Interviewer: A helix glutamate, with a valine and an alanine one turn away, marks this site on a bacterial DUF4442 domain-containing protein.

The target sequence is: MVQVPMIGYLAPKVIELNEHRCEILIPLRRRSRNHLSSMYFGALCVGADCAGGLIAFEEAARSEIPVSIVFKSIRGDFLKRPEADVHFVCEDGKKTRTLIELAVASGERKEQAVEILAYTTNPNKEIVARFELMLSVKARKKS

The starting nanobody is: DVQLVESGGGLVQPGGSLRLSCAASESIASFRLMAWYRQGPGEQRELVAVINRYLDTYYADSVKGRFTISRDNAKNMVYLLMSNLRPEDTAVYYCNRGEDAPWGQGTQVTVSS

How do they meet?

Designer: All structures and outcomes here are computed predictions, with no experimental measurements behind them. Numbering runs sequentially along each chain, without an antibody scheme. That glutamate, target E101, contacts binder R32 and L33 in CDR1, and N52 and Y58 in CDR2. Binder Y37, L47 and V50 surround target A105, while CDR3 reaches target E64, I65 and K142.

Interviewer: With that as the baseline, what do binder mutations Y54F and Y58F do?

Designer: Predicted binding is essentially unchanged, so the baseline stays. Both CDR2 rings lose their hydroxyls. F54 still rests against target R97, and F58 keeps target L102 but gives up hydrogen bonds to T98 and E101, which seem dispensable here.

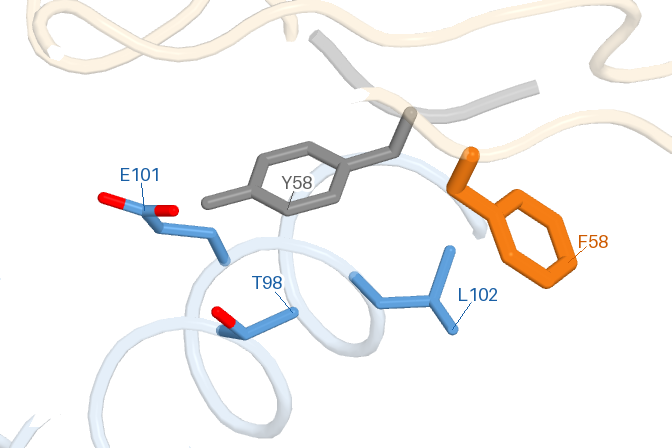
Y58F beside target T98, E101 and L102, with the old side chain gray, the new one orange and target residues blue. In every panel, a dashed line is a polar contact in that particular model; a bond that most other predictions lack is treated as absent in the text.

Interviewer: What about D100N in CDR3?

Designer: Predicted binding is improved, and this variant becomes the baseline. The aspartate touches target I65 and pairs with K142; the neutral asparagine instead hydrogen-bonds to the target's A139 backbone and lies against K141. That arrangement apparently outweighs the lost charge pairing.

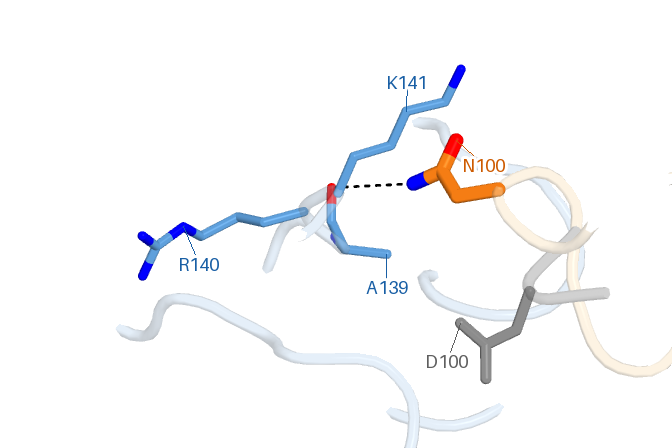
D100N near target A139, R140 and K141, with the old binder laid onto the new pose.

Interviewer: And R32H with Y54G?

Designer: That variant is a far poorer predicted binder. In the baseline, R32 forms a salt bridge with target E59, and Y54 leans on target R97. Histidine is shorter and mostly neutral, and glycine has no side chain, so both contacts may suffer, but the variant cannot be placed reliably.

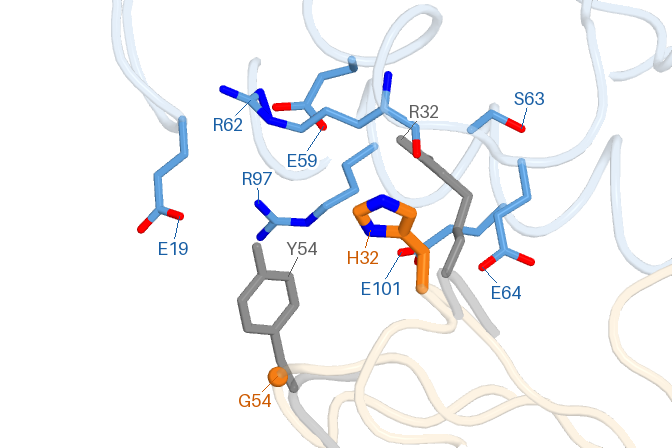
R32H and Y54G with target E59, R62, R97 and E101.

Interviewer: How does N52A fare?

Designer: It is predicted to bind much more weakly. Alanine lacks the amide that hydrogen-bonds to target E101. No trustworthy pose emerges, but this lone mutation suggests that the asparagine helps anchor or shape CDR2.

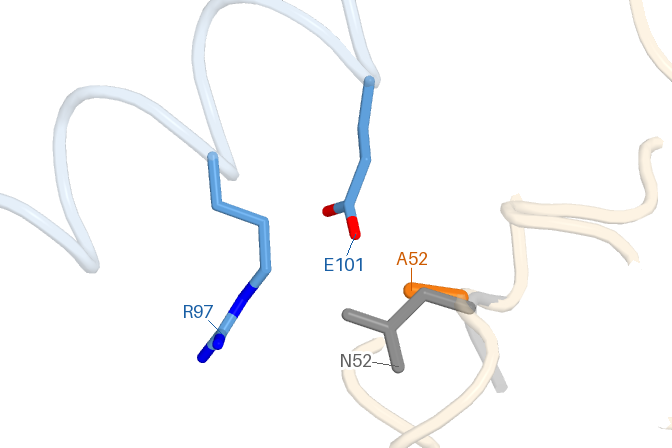
N52A beside target R97 and E101.

Interviewer: Suppose CDR3 takes R97K, G98F, E99G and N100D?

Designer: Predicted binding is sharply reduced. The baseline loop has a salt bridge to target E64 and hydrogen bonds to the backbone of V104, A105 and A139. The new arrangement is uncertain, and no single mutation can be blamed.

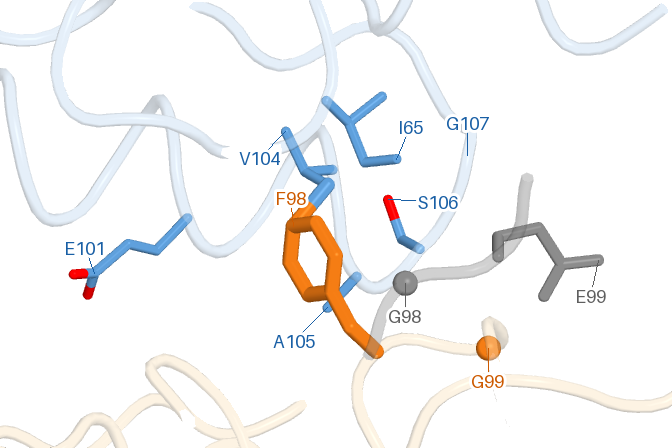
G98F and E99G near target I65 and V104 through G107.

Interviewer: What happens with F31Y in CDR1?

Designer: Predicted binding stays about level, and the mutation is not kept. The phenylalanine only grazes target E64, and tyrosine finds no lasting partner, suggesting a peripheral position.

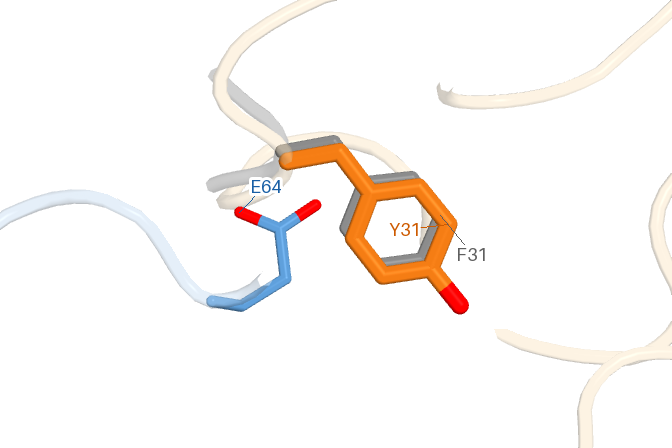
F31Y with target E64.

Interviewer: And R32F, V50T, N100R and A101I together?

Designer: They are predicted to destabilize the complex greatly. Beforehand, binder R32 pairs with target E59, V50 covers target A105, N100 bonds to target A139, and A101 brushes target I65. With no dependable structure afterward, the contacts cannot identify the cause.

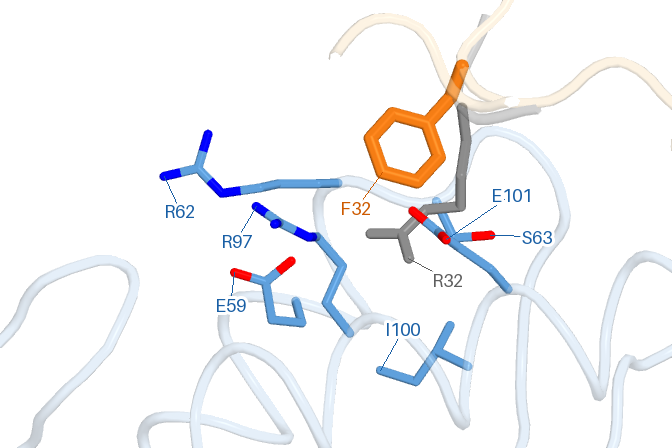
R32F among target E59, R62, S63, I100 and E101.

Interviewer: What do E99Y and N100W give?

Designer: A better predicted binder, which becomes the baseline. Y99 retains the main-chain hydrogen bond to target V104 and contact with S106 and G107, though not the bond to A105. W100 keeps the bond to target A139 and spreads across G107, A139, R140 and K141. Its broad ring plausibly helps, although the mutations are not separated.

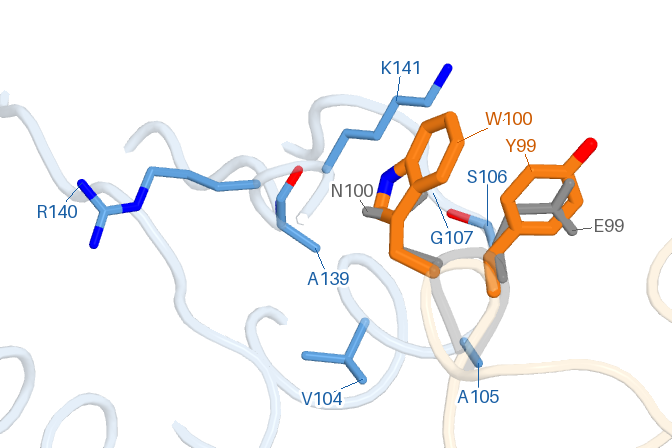
N100W and E99Y against target V104 through G107 and A139 through K141.

Interviewer: How about R97K and Y99T?

Designer: This variant is predicted to bind far more weakly. Binder position 97 makes only glancing contact either way. T99 loses the bond to target V104 and the packing against S106 and G107, while W100 also leaves target G107. The branched threonine may unsettle the loop, but the lysine could contribute.

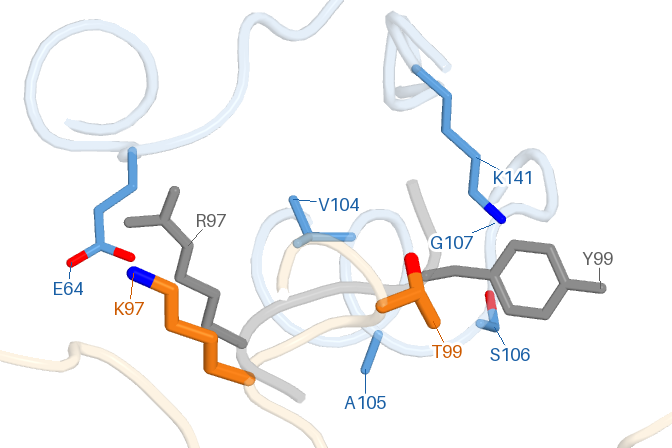
Y99T and R97K near target E64, V104, S106 and G107.

Interviewer: What follows from R32F, L33I, L55G and W100Y?

Designer: The nanobody is predicted to bind more tightly, and all four enter the baseline. F32 trades the salt bridge with target E59 for packing against R62, S63, I100, E101 and V104, plus a backbone hydrogen bond to E64. Despite its charges, that patch offers a ring plenty of hydrocarbon. I33 keeps the leucine's partners, and position 55 has no consistent contact before or after. Y100 covers the same residues as tryptophan, now hydrogen-bonding to target K138 and the G107 backbone instead of A139. Credit belongs to the combination.

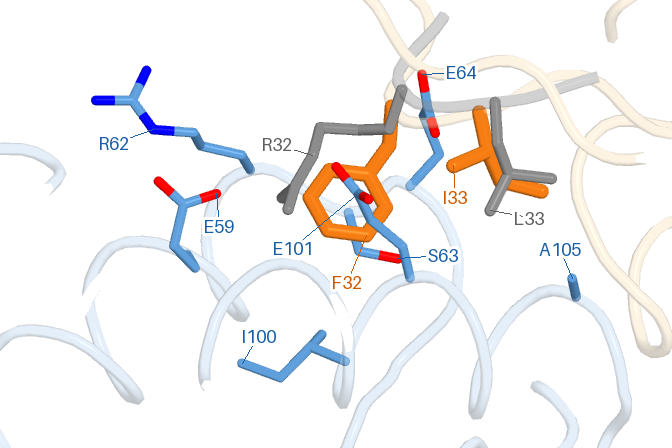
R32F and L33I with target R62, S63, I100, E101 and A105.

Interviewer: What about F32R with Y99E?

Designer: Predicted binding is reduced. R32 regains target E59 but loses R62 and V104, and binder I33 also leaves V104. E99 maintains the tyrosine's contacts and adds a backbone bond to target A105, so poorer CDR1 packing is a plausible cause.

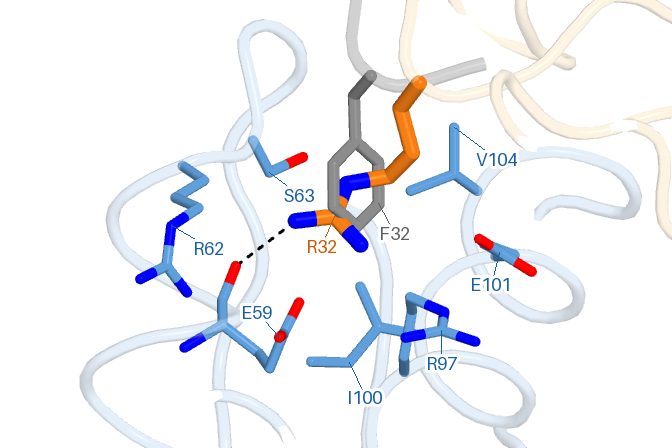
F32R beside target E59, R62, I100, E101 and V104.

Interviewer: And G98L with Y100K?

Designer: That pair is predicted to destabilize the complex severely. Glycine skims target V104 and A105, whereas leucine reaches I65. K100 abandons the tyrosine's contacts and merely brushes target K142. Lysine may suit this positively charged stretch badly, or leucine may redirect the loop.

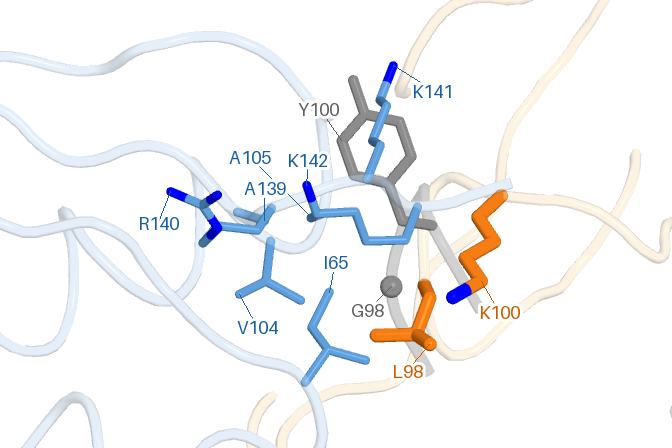
Y100K and G98L near target I65 and A139 through K142.

Interviewer: What does F32R do alongside Y58A?

Designer: It makes a poorer predicted binder. Arginine again exchanges target R62 and V104 for E59, while A58 loses the tyrosine's hold on target T98 and L102. Either missing ring could matter.

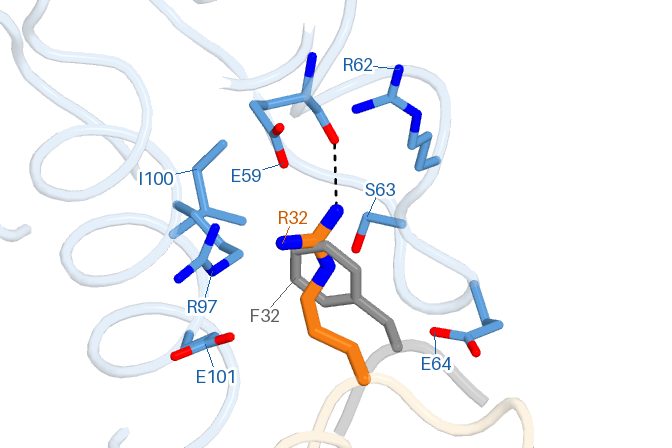
F32R with target E59, R62, S63, I100 and E101.

Interviewer: And F32R with Y99K?

Designer: Binding is predicted to be weaker. K99 preserves the backbone bond to target V104 and contact with S106 and G107, but R32 again loses target R62 and V104. The recurring pattern points toward position 32 without isolating it.

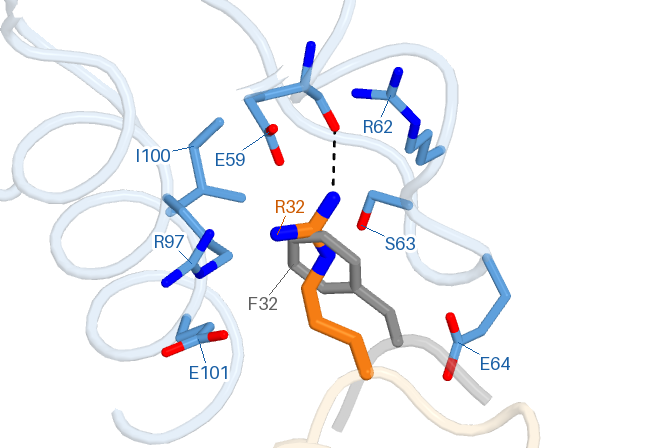
F32R among target E59, R62, S63, E64 and E101.

Interviewer: How does Y100F compare?

Designer: Predicted binding is about the same, so tyrosine stays. Phenylalanine loses the hydrogen bonds to target G107 and K138 yet covers the same surface, suggesting that the ring matters more than its hydroxyl.

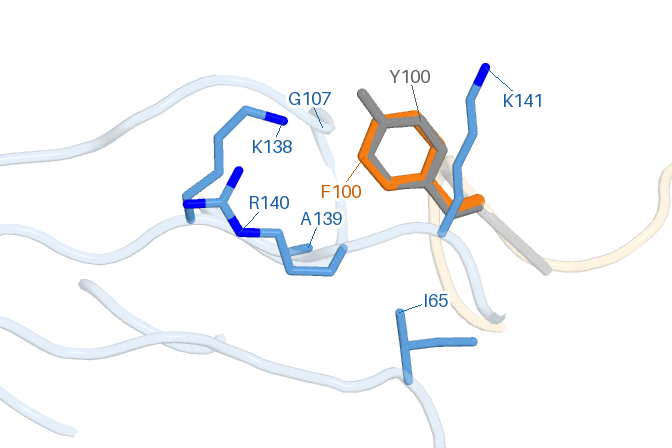
Y100F against target G107 and K138 through K141.

Interviewer: What about S30G, F32R, I33F and Y99P?

Designer: Predicted binding is greatly reduced. G30 loses a faint contact with target E64, R32 exchanges most of the ring's packing for salt bridges to target E59 and E101, and F33 keeps the isoleucine's partners. P99 touches target A105 but loses the bond to V104, consistent with proline lacking a backbone NH. Several of these changes may contribute.

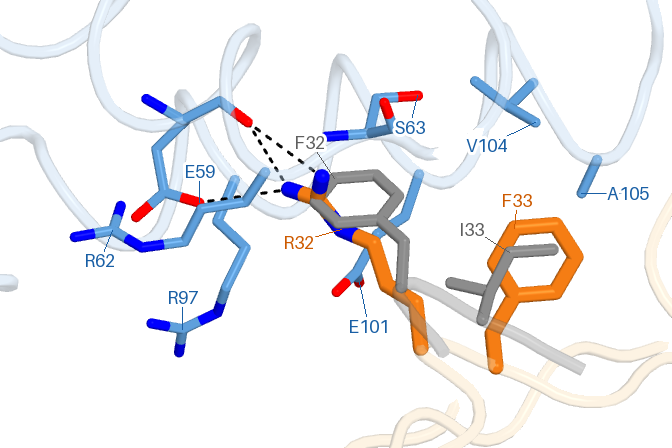
F32R and I33F near target E59, R62, E101, V104 and A105.

Interviewer: Which design comes out best overall?

Designer: The one carrying R32F, L33I, L55G, E99Y and D100Y relative to the start. It is a far better predicted binder than the original, with a confidently modelled interface.

Its sequence is: DVQLVESGGGLVQPGGSLRLSCAASESIASFFIMAWYRQGPGEQRELVAVINRYGDTYYADSVKGRFTISRDNAKNMVYLLMSNLRPEDTAVYYCNRGYYAPWGQGTQVTVSS

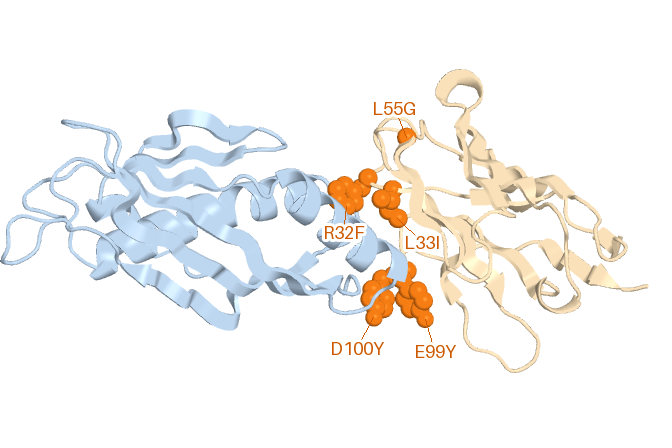
The whole final complex, with the target pale blue, the binder pale orange and side chains that differ from the start as orange spheres.

Interviewer: What does this target want from a binder?

Designer: The predictions favor phenylalanine at binder position 32, beside an aliphatic residue at 33, over the target helix around E101 and V104. They favor keeping N52 against target E101, with Y37, L47 and V50 around target A105, and rings at binder 54 and 58, whose hydroxyls seem optional. In CDR3, they favor a residue at 99 that preserves the backbone bond to target V104, and an aromatic ring at 100 across target G107 and A139 through K141.

They disfavor alanine at binder 52. On the less direct evidence of combined mutations, they also disfavor returning to arginine at 32, bulk at 98, glycine, threonine or proline at 99, and positive charge at 100.